The target was a Nocardia anti-sigma factor, or possibly one domain of it: MSERVSESVTETTTVAVTVPATPEQLTMLRALAETVLLIADFGLDEVTDIRLALDEIATVLLQDAVPESTISCAFTYREGVLKAVIQAVGRSETEVGAGSFGWHIVQTLTDSVTATRAPFDAAVDGYPTVVEFVWARGELDEQ

The starting antibody Fv was: VH: QITLKESGPTLVKPTQTLTLTCTFSGFSLDTVLMRLSWIRQPPGKALEWLASILYNDMKAYNPSLKSRLTVTKDTSKNQVVLTMTNMDPVDTATYYCARIDEYVPDYWGQGTLVTVSS VL: DIQMTQSPSSLSTSVGDRVTITCRASQDLFYFLAWYQQKPGKAPKLLIYDAKFLESGVASRFSGSGSGTDFTFTISSLQPEDVATYFCQQTLTVLITFGQGTKLEIK

This is the structural model for those sequences.
Amino acid sequence: MSERVSESVTETTTVAVTVPATPEQLTMLRALAETVLLIADFGLDEVTDIRLALDEIATVLLQDAVPESTISCAFTYREGVLKAVIQAVGRSETEVGAGSFGWHIVQTLTDSVTATRAPFDAAVDGYPTVVEFVWARGELDEQ
Amino acid sequence: QITLKESGPTLVKPTQTLTLTCTFSGFSLDTVLMRLSWIRQPPGKALEWLASILYNDMKAYNPSLKSRLTVTKDTSKNQVVLTMTNMDPVDTATYYCARIDEYVPDYWGQGTLVTVSS
Amino acid sequence: DIQMTQSPSSLSTSVGDRVTITCRASQDLFYFLAWYQQKPGKAPKLLIYDAKFLESGVASRFSGSGSGTDFTFTISSLQPEDVATYFCQQTLTVLITFGQGTKLEIK
């Protein structure tokens, strides 16, 4: 049981949203991410780059999304490091972002990014997909 | 009072399908980034993660085993079920279910030893 | 997949000694690493999360340090009840991986 330990040595902020997997929802995901990052006192240049990374990831996932499915984003900020988890259900088996210039941009902008795609799942009529990225705060932005 | 308990057969013949059930209480799988995972440990060897069912019902699998694994949940029974096909003697291990909070398994079941032999 | 390599694979030392176990990752984990204790016949028990923070109820003689690819677990003064196998785990990704373990014995 560790749900109360964070109060003693680590402050953790976790915010999540789940929205329909449609292009219209990119604006909402973007706005939430920006708000979370500004509350966590990220520098404006960092907020811009993190938003761009999220936007590229969400675009790739939404283009492949199973109809009537959702996309979820969760942000956890702890000890100067942001971790983002983006989840969707894809229609295709191909690797997330394979051959995509946008995916290369994500890899360049973030400190770490991974994508996993589970086998076809009849219960959700698609391929459960998780994309995770990490952003470590720069020393200059803390000034 | 978080509890997890693994149940299922303790002896399986090669090529058979293993089905294990984790019955849990004291928490909800709907909490953001919460998940329940299956992890195994062959006698005297390292822990090996098999599969997770994430909050919002998303699933993840160990890439080397993903063609053999299926994980599902039954929220009405507080159960998560692992199915592993084509069992082989090398799959003999203690199988654990564990609650994972942000990728950290903080509560484990007691484990169940599954032996695969003729 | 992120590979985790522990060193040493086994260790025998005396009560009261300082014990140091290391874990090396194949890629930058930042601080996303946990340490576990496993006694024979038991499930693992979480000791350290995020490289350095003690889980609630864990004795203060246990500590962790490091970031990036190199991490250290320390028992400041070994007690008889600390005989166990110790594992590291990366917590960066959904694809969970563990170190192979370090068996600790008292000589």
């Amino acid at each position: 049981m560790s749900e109360r330990v964070s109060e003693s040595v680590t402050e953790t902020t976790t915010v999540a949203v789940t929205v329909p997997a449609t292009p219209e929802q990119l604006t909402m995901l973007r706005a939430l991410a920006e708000t979370v990052l500004l509350i966590a006192d990220f520098g404006l240049d960092e907020v811009t780059d993190i938003r761009l990374a999220l936007d590229e990831i969400a675009t790739v996932l939404l283009q492949d999304a199973v109809p009537e499915s959702t996309i979820s984003c969760a942000f956890t900020y702890r000890e100067g490091v942001l971790k983002a988890v983006i989840q969707a259900v894809g229609r295709s088996e191909t690797e997330v972002g394979a051959g995509s210039f946008g995916w290369h941009i994500v890899q360049t902008l973030t400190d770490s990014v991974t994508a996993t795609r589970a086998p076809f799942d009849a219960a959700v009529d698609g391929y459960p997909t998780v994309v995770e990225f990490v952003w470590a705060r720069g020393e200059l932005d803390e000034q | 009072q978080i509890t997890l308990k693994e149940s299922g057969p303790t002896l399986v013949k090669p090529t058979q399908t293993l089905t294990l059930t984790c019955t849990f209480s004291g928490f909800s799988l709907d909490t953001v980034l919460m998940r329940l995972s299956w992890i195994r440990q062959p006698p005297g060897k390292a822990l090996e993660w098999l599969a997770s069912i994430l909050y919002n019902d998303m699933k993840a699998y160990n890439p080397s085993l993903k063609s053999r694994l299926t994980v599902t949940k039954d929220t009405s029974k507080n159960q998560v079920v692992l199915t592993m096909t084509n069992m082989d003697p090398v799959d003999t291990a203690t199988y654990y279910c564990a609650r994972i909070d942000e990728y950290v398994p903080d509560y484990w079941g007691q484990g169940t030893l599954v032996t695969v032999s003729s | 997949d992120i590979q985790m390599t522990q060193s040493p694979s086994s260790l025998s030392t005396s009560v009261g000694d300082r014990v140091t176990i290391t874990c090396r990752a194949s890629q930058d984990l930042f601080y996303f690493l946990a340490w576990y204790q496993q006694k024979p016949g038991k499930a693992p028990k979480l000791l350290i999360y995020d490289a350095k923070f003690l889980e609630s109820g864990v004795a203060s003689r246990f500590s962790g340090s490091g970031s990036g690819t190199d991490f250290t677990f320390t028992i400041s003064s070994l007690q008889p009840e600390d005989v166990a196998t110790y594992f590291c785990q990366q917590t960066l990704t959904v694809l969970i991986t563990f170190g192979q373990g370090t068996k600790l014995e008292i000589k």

The site lay mostly on beta strands, mixing nonpolar target residues such as V81 and V134 with charged R78, K83 and E132, while loops supplied E79 and D121. Antibody residues are labelled heavy or light, unlabelled residues are the target's, and numbering is sequential along each chain. All structures were predicted, and the binding outcomes were computed from them rather than measured. Each mutant was compared with the parent sequence, meaning the best design up to that point.

The first mutant, F to Y at light position 30, scored below the parent sequence. This CDR-L1 phenylalanine had rested against D111, S112, V134 and A136. Tyrosine kept the last two but traded the polar pair for V81, suggesting that its hydroxyl forced the ring to settle differently.

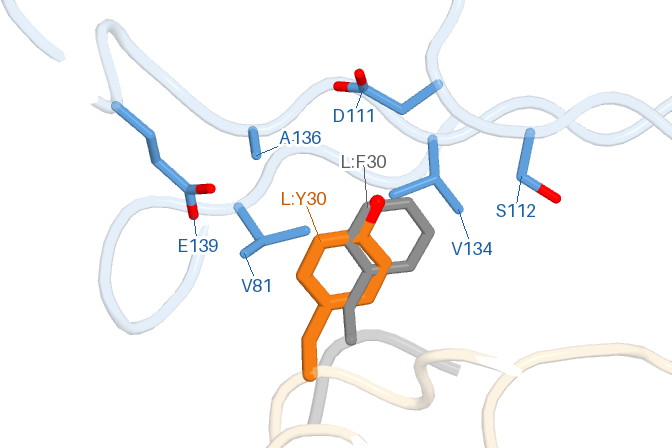
F (gray) to Y (orange) at light position 30, with target V81, D111, S112, V134 and A136 in blue. Each close-up shows one of several predicted models, with close polar atoms joined by dashes; the discussion ignores those that don't recur across predictions.

With E to Q at light position 55, predicted binding was essentially unchanged. The CDR-L2 glutamate had only grazed V5 and glutamine found no lasting partner, so the charge probably mattered little.

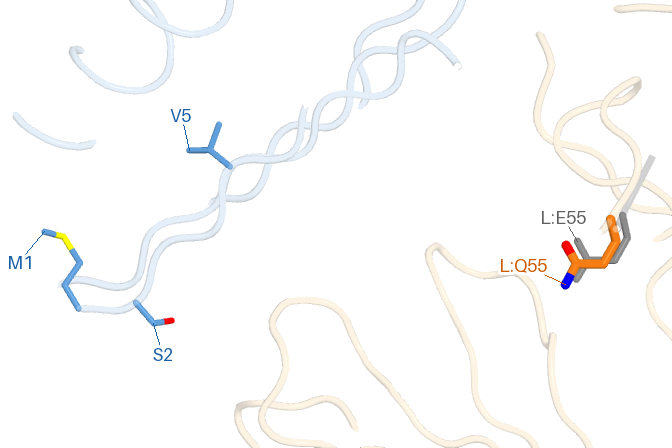
E to Q at light position 55, near target M1, S2 and V5.

Combining F to S at light position 30 with L to V at light position 95 reduced predicted binding. Serine merely brushed V81 and V134, whereas valine in CDR-L3 preserved the contact with T116. Losing the ring seemed the likelier cause, although the substitutions were not separated.

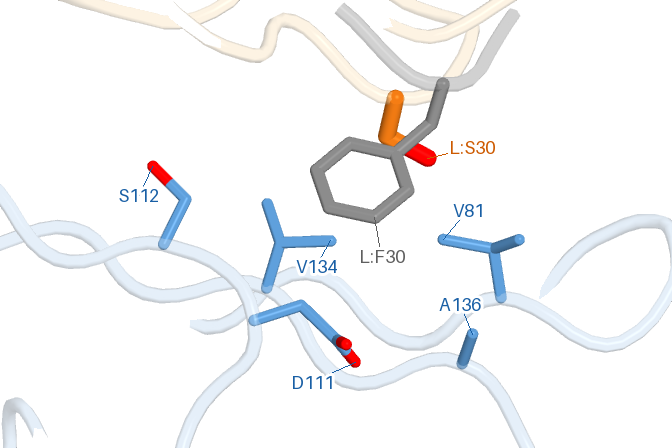
F to S at light position 30, with target V81, D111, S112, V134 and A136.

A mutant carrying Y to V at heavy position 103 and D to K at light position 50 scored far below the parent sequence. The CDR-H3 tyrosine had lain against K83 and hydrogen-bonded to E132, and the CDR-L2 aspartate had formed a salt bridge with R78. The mutant could not be placed reliably; the missing ring, repulsion between lysine and R78, or both could have been responsible.

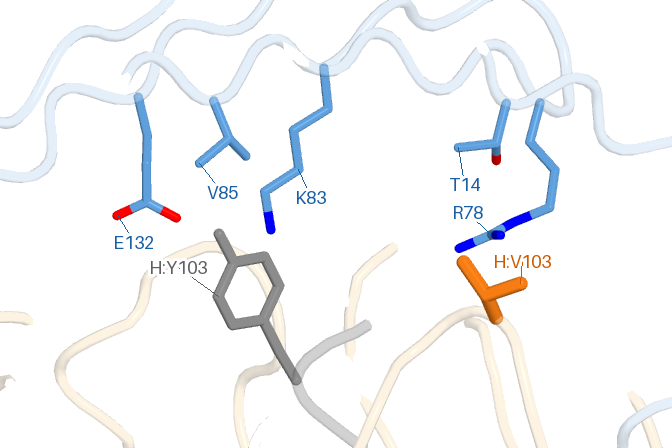
Y to V at heavy position 103, overlaid on the parent pose, with target T14, R78, K83, V85 and E132.

D to P at light position 50, together with F to Y at light position 53, improved the modelled interface, and this mutant became the parent sequence. Proline replaced the salt bridge to R78 with packing, while tyrosine, also in CDR-L2, reached T10 and added a hydrogen bond to E79. Elsewhere, heavy R35 gained a hydrogen bond to Q87 and heavy L33 left A74. This comparison could not apportion the credit.

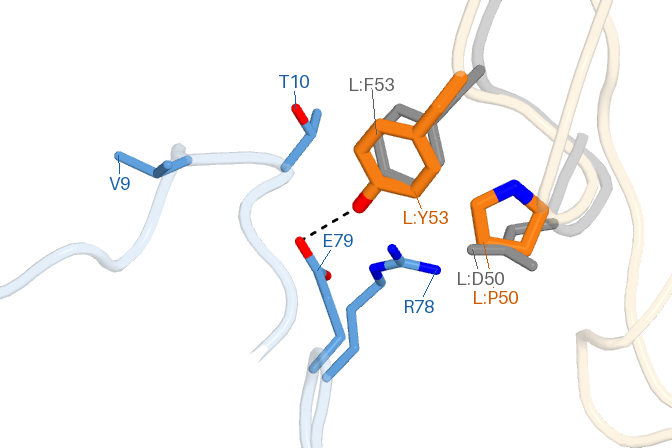
D to P at light position 50 and F to Y at light position 53, with target V9, T10, R78 and E79.

V to T at heavy position 104 was predicted to be deleterious. Neither side chain at this CDR-H3 position touched the target consistently, so the contacts offered no explanation.

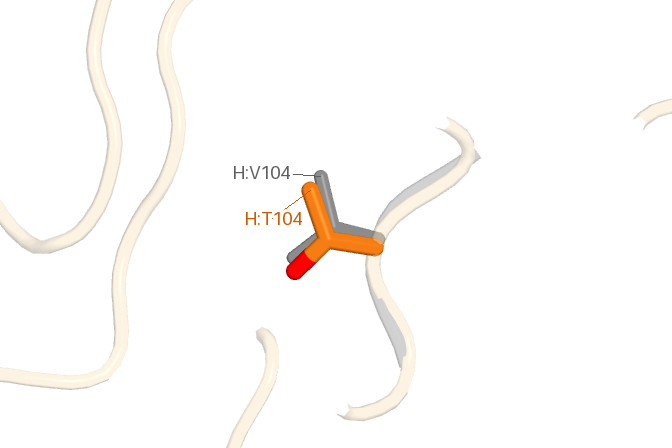
V to T at heavy position 104, with no target residue near enough to draw.

Predicted binding fell sharply with L to Y at light position 92. The CDR-L3 leucine had made a backbone hydrogen bond to K83, and the mutant had no dependable pose. Tyrosine offers the same backbone groups, so its bulk may have been the difficulty.

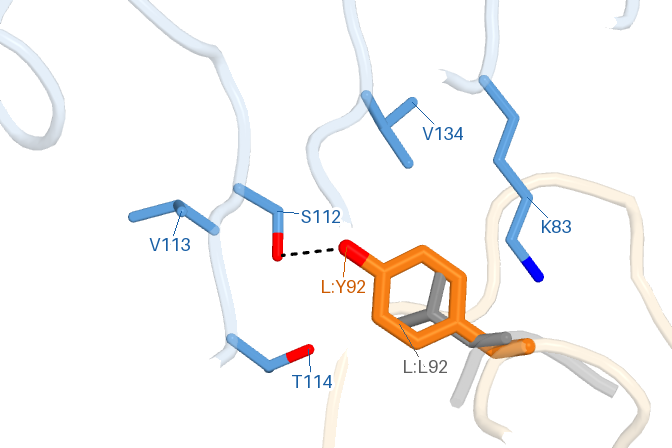
L to Y at light position 92, with target K83, S112, V113, T114 and V134.

The mutant with E to A at heavy position 102 was predicted to bind much more weakly. In this parent sequence the CDR-H3 glutamate only skimmed T12, T14 and T76, yet alanine left the pose uncertain. Such faint contacts did not account for so large a loss.

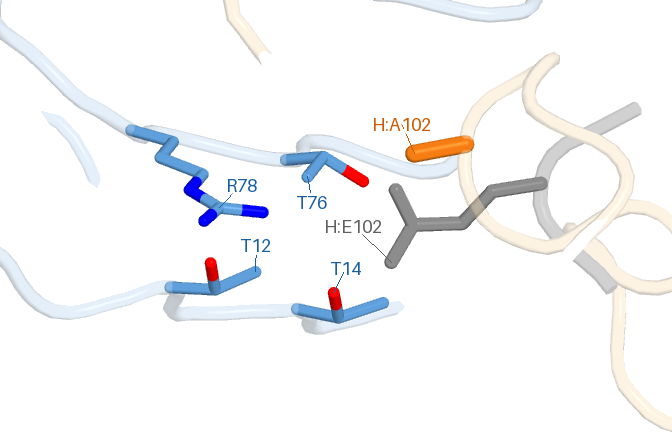
E to A at heavy position 102, with target T12, T14, T76 and R78.

With T to D at light position 91, the modelled interface deteriorated markedly. The backbone hydrogen bond from this CDR-L3 position to K83 survived, but heavy Y103 lost E132 and heavy R35 lost Q87. New packing by heavy L33 and heavy Y55 apparently failed to compensate.

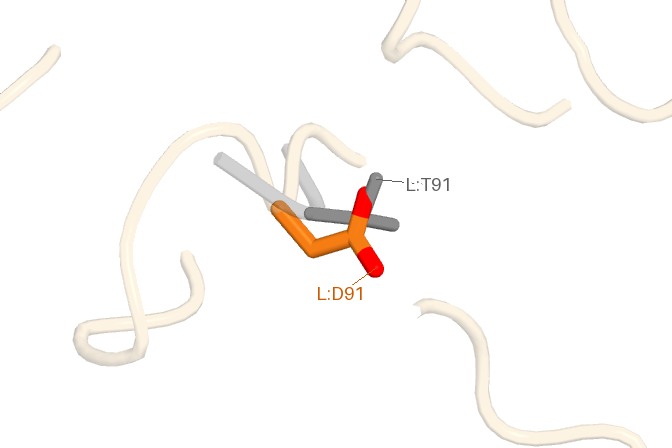
T to D at light position 91, with no target residue within drawing range.

I to L at light position 96 was predicted to be neutral. Neither isomer engaged the target steadily from this CDR-L3 position, and new contacts at heavy V32 and heavy L33 brought no net benefit.

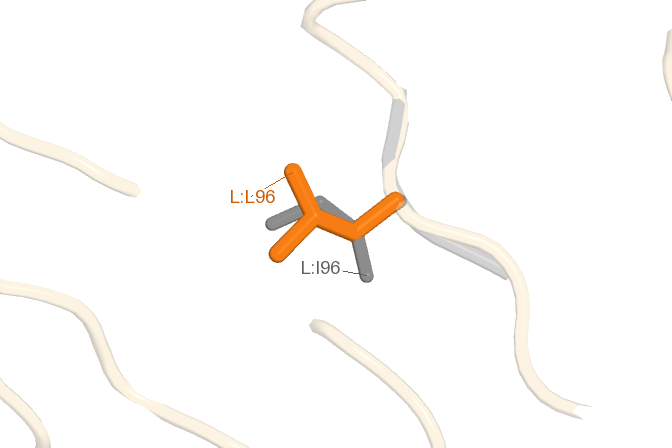
I to L at light position 96, with no target residue close enough to show.

P to I at heavy position 105 improved predicted binding and was carried forward. Neither residue held a target contact, but heavy V32 gained a backbone hydrogen bond to Q87, and heavy L33 settled onto A74 and V85. Replacing a constrained proline in CDR-H3 may have altered how neighbouring CDR-H1 met the strands.

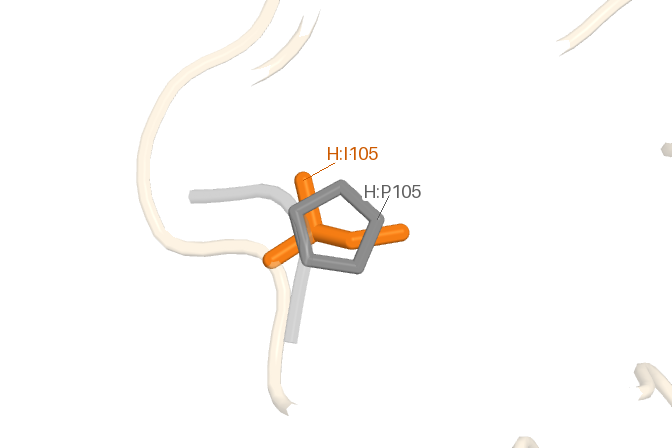
P to I at heavy position 105, with no target residue near enough to appear.

On this background, T to D at light position 91 scored above the parent sequence and was retained. The pose shifted, leaving aspartate only marginally in contact with K83. Heavy V32 reached A16, heavy Y55 met Q87 and heavy N56 hydrogen-bonded to S72, while heavy V32 and heavy R35 gave up their bonds to Q87. Only heavy I105 distinguished this mutant from the earlier aspartate mutant, so the substitution's effect depended on that position.

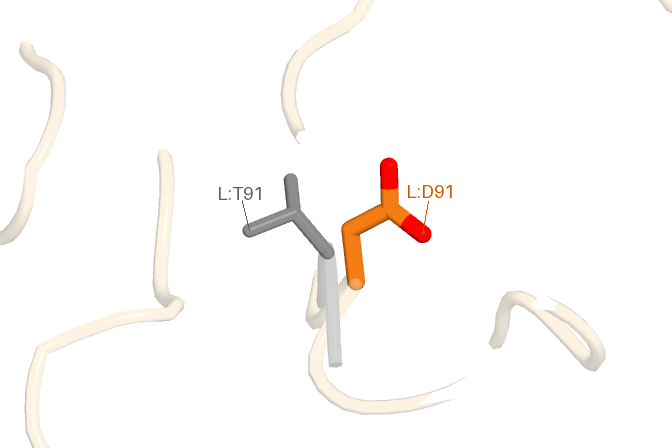
T to D at light position 91, with no target residue close enough to draw.

Reverting Y to F at light position 53 greatly reduced predicted binding. Phenylalanine lay against T10 and E79 but could not hydrogen-bond to the carboxylate. Because only the hydroxyl was removed, that bond appeared important in this background.

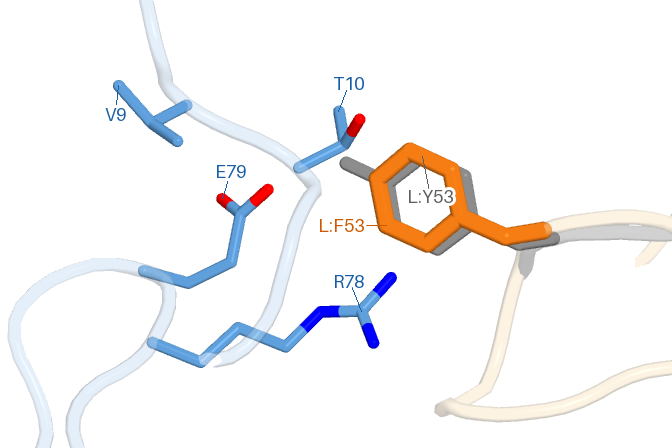
Y to F at light position 53, with target V9, T10, R78 and E79.

N to Q at heavy position 56 scored about level with the parent sequence and was not kept. The longer CDR-H2 amide hydrogen-bonded to T70 and S72 instead of S72 and Q87, apparently an even exchange.

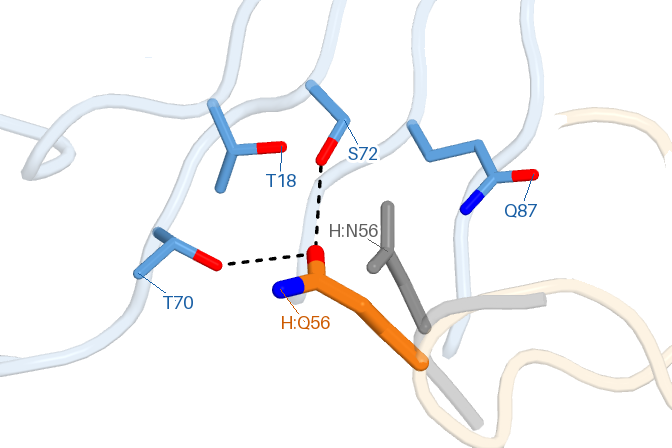
N to Q at heavy position 56, with target T18, T70, S72 and Q87.

V to I at heavy position 32 left predicted binding much the same, so valine stayed. Isoleucine in CDR-H1 added A74 to the existing A16 contact, but heavy Y55 rearranged its contacts and heavy N56 lost its bond to S72, perhaps cancelling any gain.

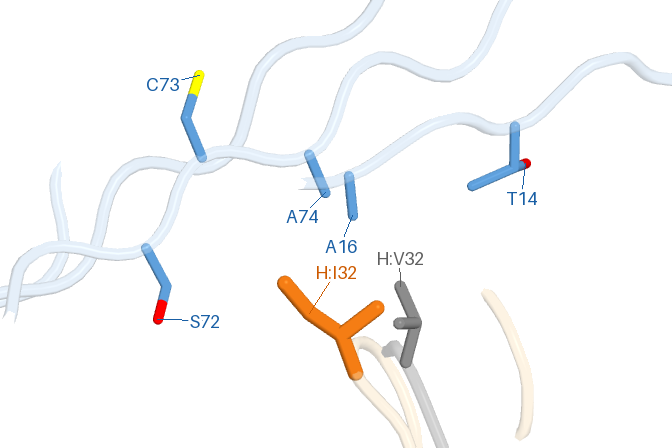
V to I at heavy position 32, with target T14, A16, S72, C73 and A74.

L to I at light position 95 was predicted to be neutral and was not adopted. Both side chains rested on T116, which seemed indifferent to their branching.

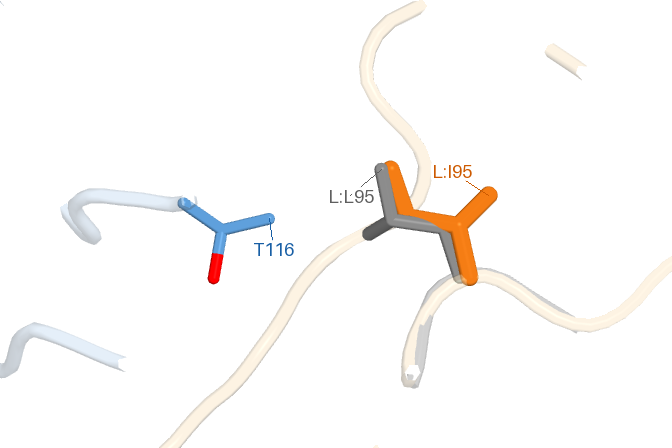
L to I at light position 95, beside target T116.

E to L at heavy position 102 was predicted to be strongly deleterious. Glutamate had hydrogen-bonded to T14, and the leucine mutant gave no trustworthy pose. Taken with the alanine result, this suggested a need for polarity or charge that hydrophobic bulk could not meet.

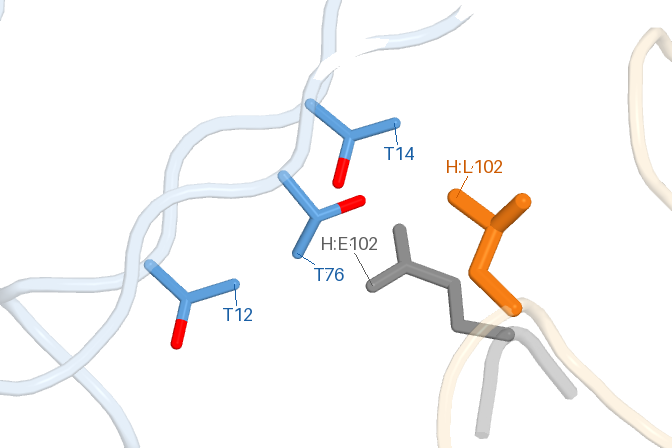
E to L at heavy position 102, with target T12, T14 and T76.

The best design overall combined P to I at heavy position 105 with D to P at light position 50, F to Y at light position 53 and T to D at light position 91. It was predicted to bind far more tightly than the starting Fv, through a confidently modelled interface.

Its sequence was: VH: QITLKESGPTLVKPTQTLTLTCTFSGFSLDTVLMRLSWIRQPPGKALEWLASILYNDMKAYNPSLKSRLTVTKDTSKNQVVLTMTNMDPVDTATYYCARIDEYVIDYWGQGTLVTVSS VL: DIQMTQSPSSLSTSVGDRVTITCRASQDLFYFLAWYQQKPGKAPKLLIYPAKYLESGVASRFSGSGSGTDFTFTISSLQPEDVATYFCQQDLTVLITFGQGTKLEIK

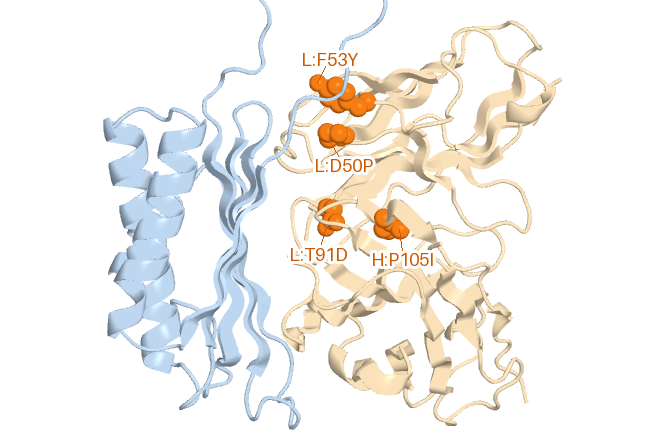
The whole final complex, with the target pale blue, the antibody pale orange and side chains that differ from the start as orange spheres.

For this target, the predictions favored a tyrosine at light 53 to hydrogen-bond with E79, a glutamate at heavy 102 facing T14, and a phenylalanine at light 30 over V81, V134 and A136. Around K83 they favored leucine at light 92 and probably tyrosine at heavy 103, although the latter, like proline at light 50, was never tested alone. Isoleucine at heavy 105 appeared to help indirectly, and aspartate at light 91 helped only in its company. Heavy L33 on A74 and V85, heavy K59 paired with D121, and the backbone bond from light V94 to E132 also supported the modelled interface but were never varied.

There was latitude for similar aliphatic residues at heavy 32, light 95 and light 96, and for either amide at heavy 56. The predictions argued against removing the hydroxyl at light 53, placing tyrosine at light 30 or light 92, putting threonine at heavy 104, or making heavy 102 nonpolar.